Mutations in a minibinder against galactoside O-acetyltransferase

The target is galactoside O-acetyltransferase, an enzyme that transfers acetyl groups to sugars. The site is formed mostly by strands and loops, and it mixes hydrophobic side chains with charged ones. The binder is a 68-residue helical miniprotein. All structures and effects on binding described here come from computational prediction, and none has been measured.

Target sequence: MAGYQVGEQVYIGEDLIVIDELDDRRRVRIGNRVSIAERVTLIVSSNANNSKIRPFVKERHGHVEIDDDAWLGTGCIIFPDVKVGKGAVVGAGAVVTKDVPDYTVVVGVPAKPIKKLNIPE

Starting binder sequence: SPYFEEFLALLEAGEITEEAHSENMTKVAALLQEAREEEGPKSEKSLSLIEELITMSELFDAYVAANN

Modelled complex:
């Protein structure tokens, strides 16, 4: 994660892919105690670099933010401009197209909330 | 991909459902994982599939908004 903002006690599994065509490292922020499983994809910026439709497709310049204590399941995909909230859980293989609220479990394609975690007081 | 083409056909006909959208997105995501292993995570095929996923999501959201 050369130059990306990554907190402490972070686990990152094998084959993490960050799609960042604009190479702006400040667009990715990973908090403390985040767990990222294997084969996760973070789509930070995307364009059709090698496609003949590139002149007609807008470049996407996004941010991806993974807040403290979040858990990203194996093979999940995080879209541009998505914030995965504090303590959120992303199910394996989920495609996250929108922000995930704090302490919320999302699953599926496209990902949808299925449960709110009860936080001990 | 054939799943993106199916999505477009259903959308144009006004017949796209949440279930069909989910199924097509799932199949494109699976193709993306295959392409990243076979050709590389930033290959032309992988990047094209990423664009398909994002486009499908945007078009479906617009479709839902227009019908609400």
């Amino acid at each position: 994660m050369a130059g990306y903002q990554v907190g402490e006690q972070v686990y990152i599994g094998e084959d993490l892919i960050v799609i960042d065509e604009l190479d702006d490292r400040r667009r990715v922020r990973i908090g403390n105690r985040v767990s990222i499983a294997e084969r996760v994809t973070l789509i930070v910026s995307s364009n059709a670099n090698n496609s003949k439709i590139r002149p007609f497709v807008k470049e996407r310049h996004g941010h991806v933010e993974i807040d403290d204590d979040a858990w990203l399941g194996t093979g999940c995909i995080i879209f541009p401009d998505v914030k995965v909230g504090k303590g959120a859980v992303v199910g394996a293989g989920a495609v996250v197209t929108k922000d995930v609220p704090d302490y919320t479990v999302v699953v599926g394609v496209p990902a949808k909330p299925i449960k709110k975690l009860n936080i001990p007081e | 991909s054939p799943y993106f083409e199916e999505f477009l056909a259903l959308l144009e006909a006004g017949e796209i459902t949440e279930e069909a959208h989910s199924e097509n997105m799932t199949k494109v995501a699976a193709l993306l994982q295959e392409a990243r292993e076979e050709e590389g995570p930033k290959s032309e095929k992988s990047l094209s599939l990423i664009e398909e996923l994002i486009t499908m999501s945007e078009l479906f959201d617009a479709y839902v908004a227009a019908n609400n």

The starting binder meets the target mainly through its second and third helices. Helix 2 runs past target residues K112, P110, V109, G75 and I17, while helix 3 lies across target residues I19, I43, F79, P80, R60 and K98. Mutations always refer to the binder. Each trial is built on and compared with the running best, which is initially the starting design.

Trial 1. E51N replaces a helix 3 glutamate that forms a salt bridge with target R60. The variant is neither a better nor a poorer predicted binder, and the mutation is dropped. N51 hydrogen-bonds to target S46 and rests against target A48, and binder F4 gains a contact with target I53. These interactions may make up for the lost ion pair, or that pair may have contributed little.

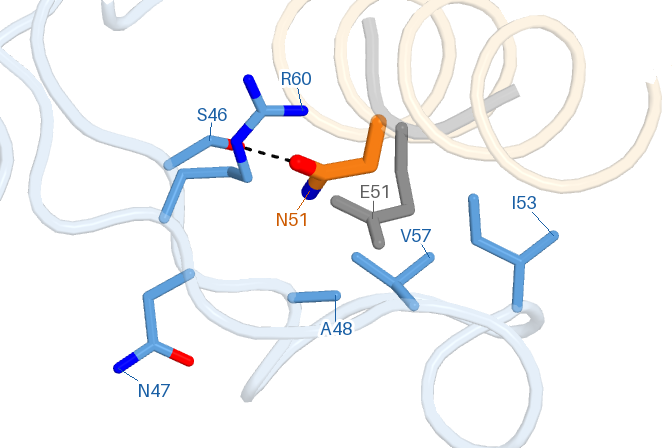
E51N among target S46, N47, A48, I53, V57 and R60, with the old side chain in gray, the new one in orange and target residues in blue. Each close-up shows one of several predicted models, with close polar atoms joined by dashes; the text follows the consensus of the predictions, so the two can differ.

Trial 2. R36M changes a helix 2 arginine that hydrogen-bonds to target T41 and to the backbone of target D15 and R39, while lying against target I17 and R39. The mutation is predicted to stabilize the complex, and this variant becomes the running best. M36 keeps only the contact with I17, and binder K42 loses its contact with target I19. The improvement therefore comes despite the loss of hydrogen bonds. A plausible reason is that a neutral, hydrophobic side chain suits I17 and avoids holding a positive charge close to target R39.

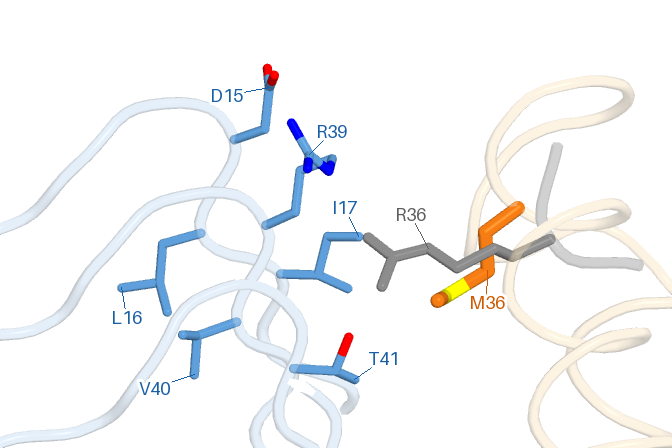
R36M with target D15, L16, I17, R39, V40 and T41.

Trial 3. T26S removes a methyl group from a helix 2 threonine that touches target V109. Predicted binding is essentially unchanged, so T26 stays. Serine still reaches V109, which suggests that the methyl group adds little.

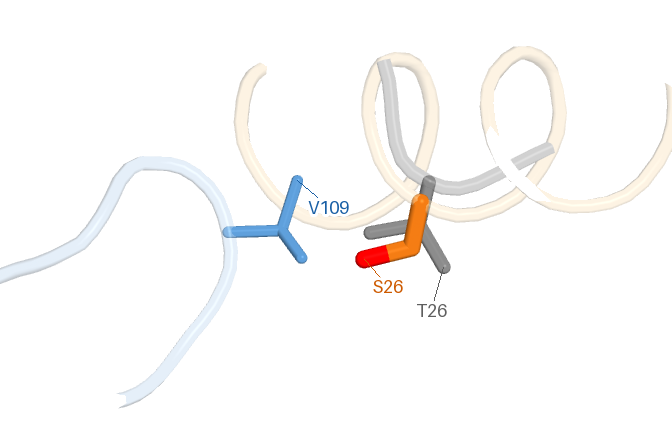
T26S beside target V109.

Trial 4. T26V takes the same threonine, next to target V109, and exchanges its hydroxyl for a methyl group. This is predicted neither to stabilize nor to destabilize the complex, and it is not kept. V26 maintains the contact with V109, but making the pairing fully hydrophobic brings no evident benefit.

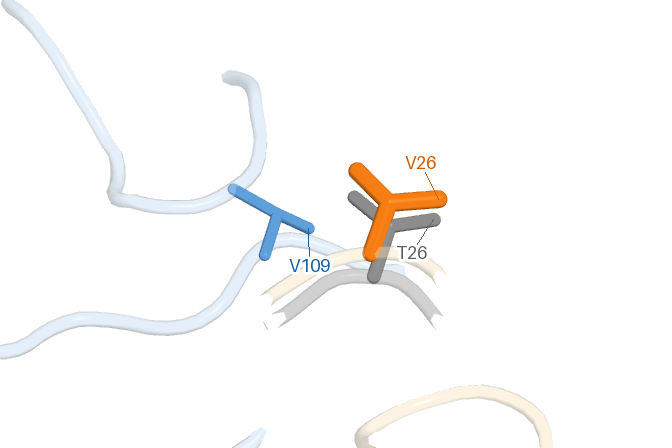
T26V beside target V109.

Trial 5. S48A, I54L and S57N are introduced together in helix 3. S48 has no consistent contact with the target, I54 lies against target F79 and P80, and S57 touches F79. The triple mutant is about as good a predicted binder as the running best and is set aside. A48 remains out of contact, L54 adds target I43 and R60 to its neighbours, and N57 adds target T97. Binder M25 also meets target P110. The broader interface gives no net gain, although opposing effects among the mutations cannot be excluded.

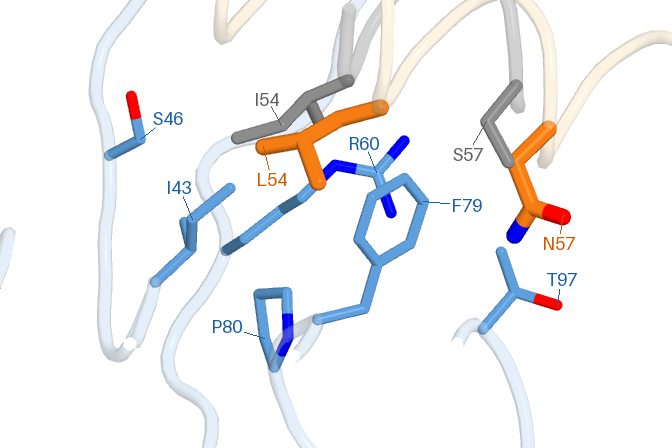
I54L and S57N with target I43, S46, R60, F79, P80 and T97.

Trial 6. E12K reverses the charge of a helix 1 residue that makes no lasting contact with the target. The predicted stability of the complex hardly moves, and E12 is retained. The lysine does not engage the target either, which probably explains the indifference to charge.

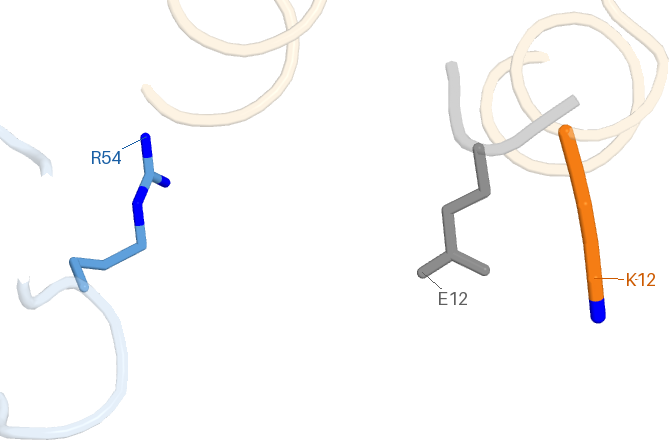
E12K shown with target R54.

Trial 7. L53K puts a lysine in place of the helix 3 leucine that sits against target F79. The result is a far poorer predicted binder and is discarded. No reliable bound arrangement is obtained, so contacts cannot be assigned to K53. The likely cause is that a charged amine is forced against a hydrophobic surface, where it would have to shed water without finding a compensating partner.

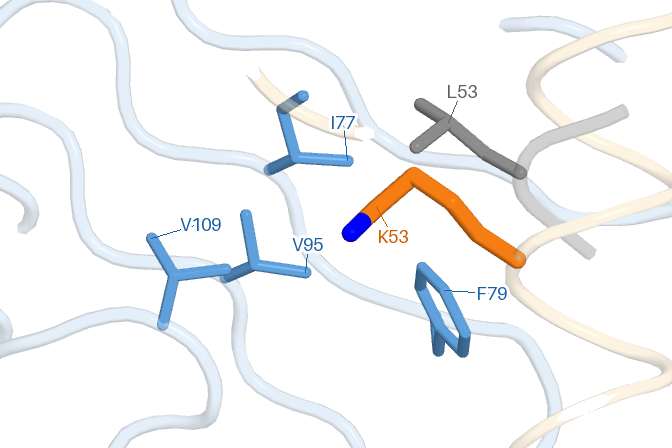
L53K with target I77, F79, V95 and V109.

Trial 8. E5A, M36L and A62Q alter one position in each helix. E5 does not engage the target, M36 rests on target I17, and A62 only grazes target F56. Together they leave predicted binding where it was, and none is carried forward. L36 preserves the contact with I17, while A5 and Q62 have no persistent partners. Leucine appears able to stand in for methionine, consistent with a preference for a nonpolar residue at position 36, though it is not tested alone.

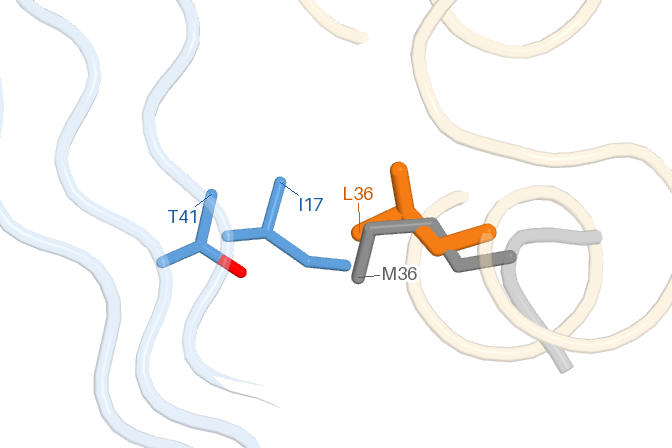
M36L with target I17 and T41.

Trial 9. T26Y places a large aromatic side chain where the helix 2 threonine meets target V109. The variant is a comparable predicted binder, and the running best stands. Y26 touches V109 and finds no further partner. Elsewhere, binder E51 regains the salt bridge to target R60 that it had in the starting design. Position 26 seems to have room for a ring without profiting from one.

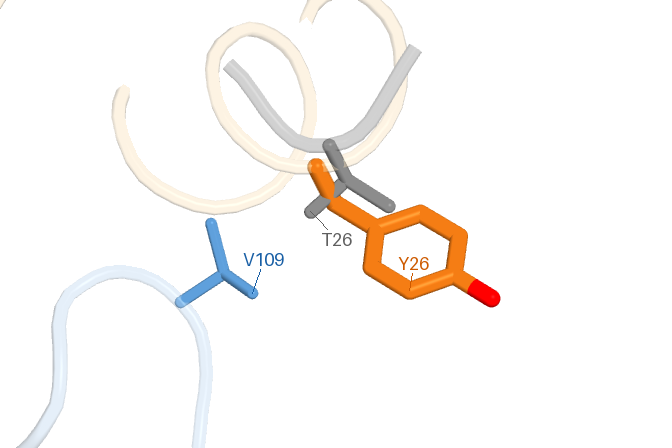
T26Y beside target V109.

Trial 10. E5Y replaces a helix 1 glutamate that has no regular partner on the target. No appreciable stabilization or destabilization is predicted, and the mutation is left out. The tyrosine brushes target K52 and I53, probably too lightly to bury much hydrophobic surface.

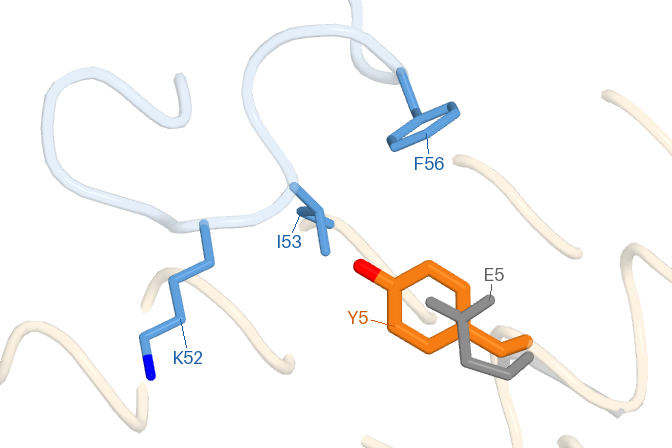
E5Y with target K52, I53 and F56, with the old binder superimposed on the new pose.

Trial 11. E18D, E51A and I54L are combined. In the running best, E18 of helix 2 forms a salt bridge with target K112. In helix 3, E51 lies against target N47 and A48, and I54 against target F79 and P80. The combination is neutral for predicted binding and is not adopted. The shorter D18 no longer holds K112, A51 touches target I53, and L54 again extends to target I43 and R60. Either the K112 salt bridge is dispensable or its loss is balanced by the other changes.

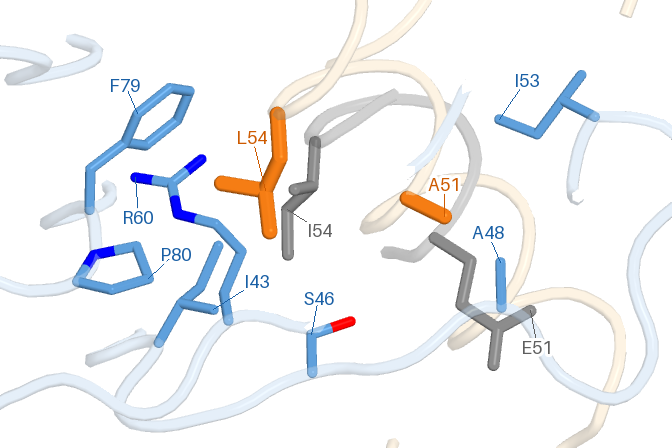
I54L and E51A with target I43, S46, A48, I53, R60, F79 and P80.

Trial 12. T55A shortens a helix 3 threonine that contacts target I53. The complex is predicted to be about as stable as before, so T55 remains. A55 touches target V57 instead, while binder M25 gains target P110 and binder L59 gains target F56. The interface appears to accommodate the smaller residue by trading one nonpolar contact for others.

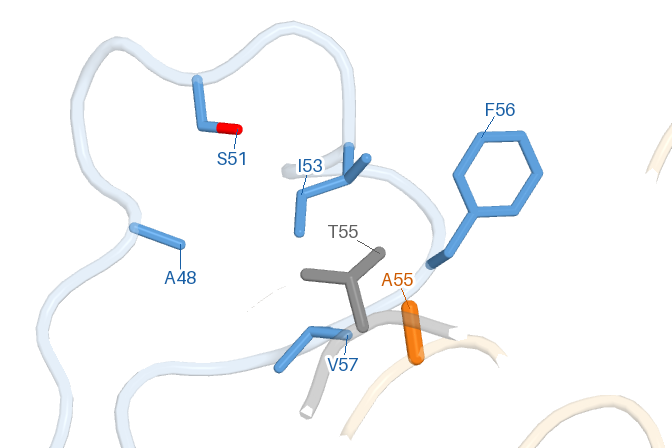
T55A with target A48, S51, I53, F56 and V57.

Trial 13. S57Y substitutes tyrosine for the small helix 3 serine that touches target F79. It is predicted to destabilize the complex greatly and is rejected. In the model, Y57 contacts target F79, T97 and K98, and binder M25 meets target P110, so lost contacts do not explain the result. The ring may be too bulky for helix 3 to sit properly against the target. That reading fits the apparent tolerance of the smaller asparagine in trial 5.

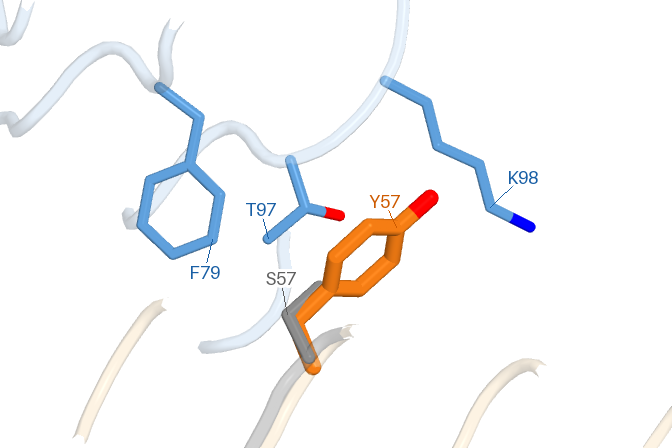
S57Y with target F79, T97 and K98.

Trial 14. E12N removes the charge from the helix 1 glutamate that stays clear of the target. This variant is no better or poorer a predicted binder, and it is not retained. N12 also stays clear, supporting the view that position 12 matters little to the interface. Binder E58 loses its salt bridge with target R60 at no apparent cost, so that pair may not be essential.

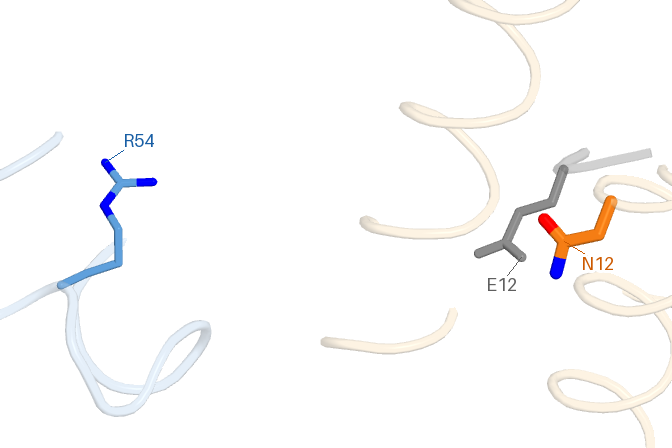
E12N shown with target R54.

Trial 15. L31E, E34R and I54L are made together. L31 and E34 in helix 2 have no sustained target contacts, and I54 in helix 3 rests against target F79 and P80. The variant is a better predicted binder and becomes the running best, carrying all three mutations along with R36M. L54 contacts target I43, R60, F79 and P80, whereas E31 and R34 remain off the interface. Leucine may fit this patch better, but it made the same contacts in trials 5 and 11 without a net gain. E31 and R34 are spaced about one helical turn apart and might steady helix 2 by pairing with each other. No single mutation can be given the credit.

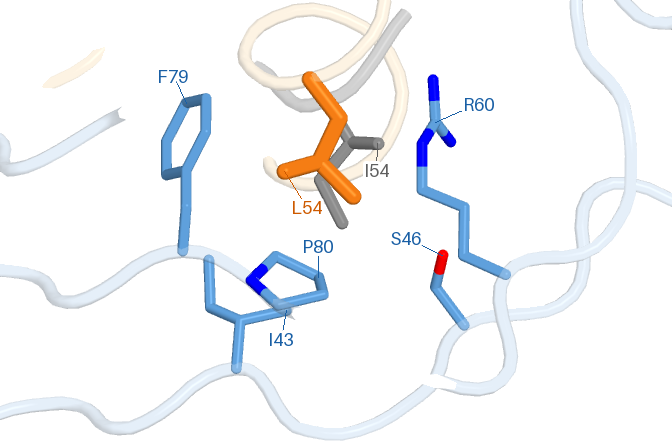
I54L with target I43, S46, R60, F79 and P80.

Trial 16. Q33K in helix 2 is combined with L49A and S57N in helix 3. Q33 hydrogen-bonds to the backbone of target G75, L49 has no steady partner on the target, and S57 touches target F79. Predicted binding stays level with the running best, and the set is dropped. K33 keeps the bond to G75 and also lies along target I77, A49 makes no contact, and N57 reaches both F79 and target T97. Binder M36 picks up target T41. Lysine can apparently take over the role of glutamine as a hydrogen-bond donor, but the added contacts yield no overall advantage.

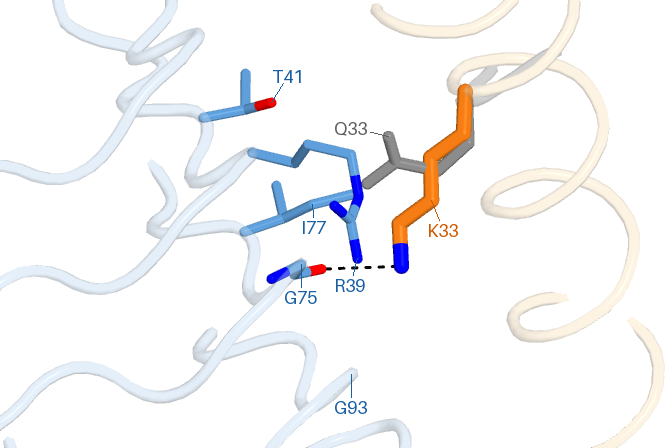
Q33K with target R39, T41, G75, I77 and G93.

Trial 17. T26F replaces the helix 2 threonine, which in the current running best only skims target V109. The mutation makes little difference to the predicted stability of the complex and is not kept. F26 makes fuller contact with V109. Like serine, valine and tyrosine, it is tolerated without benefit, suggesting that this contact is peripheral.

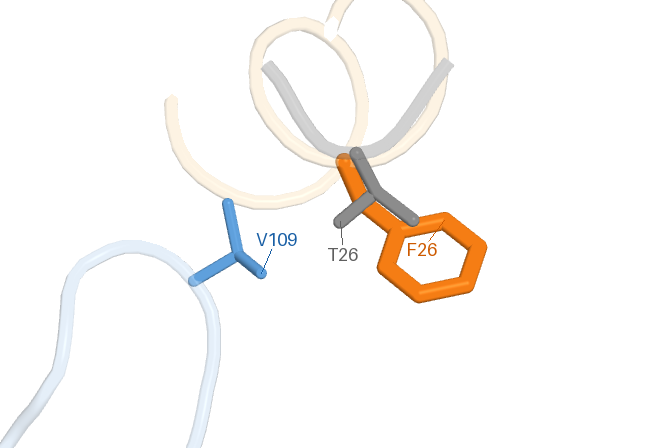
T26F beside target V109.

The overall best is the design from trial 15, which carries L31E, E34R, R36M and I54L. It is a far better predicted binder than the starting design, and its interface is modelled with confidence.

Final binder sequence: SPYFEEFLALLEAGEITEEAHSENMTKVAAELQRAMEEEGPKSEKSLSLIEELLTMSELFDAYVAANN

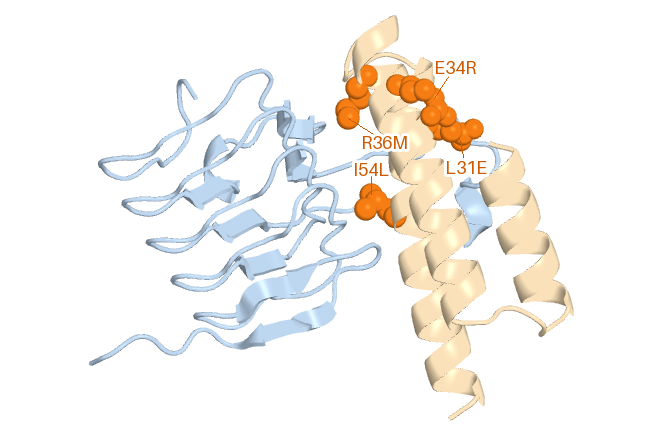
The final complex, with the target in pale blue, the binder in pale orange and the side chains that differ from the starting design as orange spheres.

The predictions favor a binder that covers the hydrophobic surface around target F79, P80, I43 and I19 with aliphatic side chains, supplied here by binder I50, L53 and L54. Position 53 should stay nonpolar, and position 57 should stay small, with serine or possibly asparagine. Leucine at position 54 belongs to the best combination, although its individual benefit is unproven. Opposite target I17, position 36 favors methionine over arginine, and leucine appears acceptable.

Around this core, the final model has binder H21 and M25 against target P110, and binder F4 and T55 against target I53. Binder S22 and Q33 hydrogen-bond to the target backbone at V109 and G75. Acidic binder residues meet basic target residues, with E18 paired to K112, E51 and E58 to R60, and D61 to K98. The pairs involving E18, E51 and E58 can each be absent without a net predicted penalty, while D61 is untested. Binder positions 5, 12 and 26 accept varied side chains and offer no predicted gain. The changes most clearly disfavored are a positive charge at position 53 and a bulky aromatic ring at position 57, both directly beside target F79.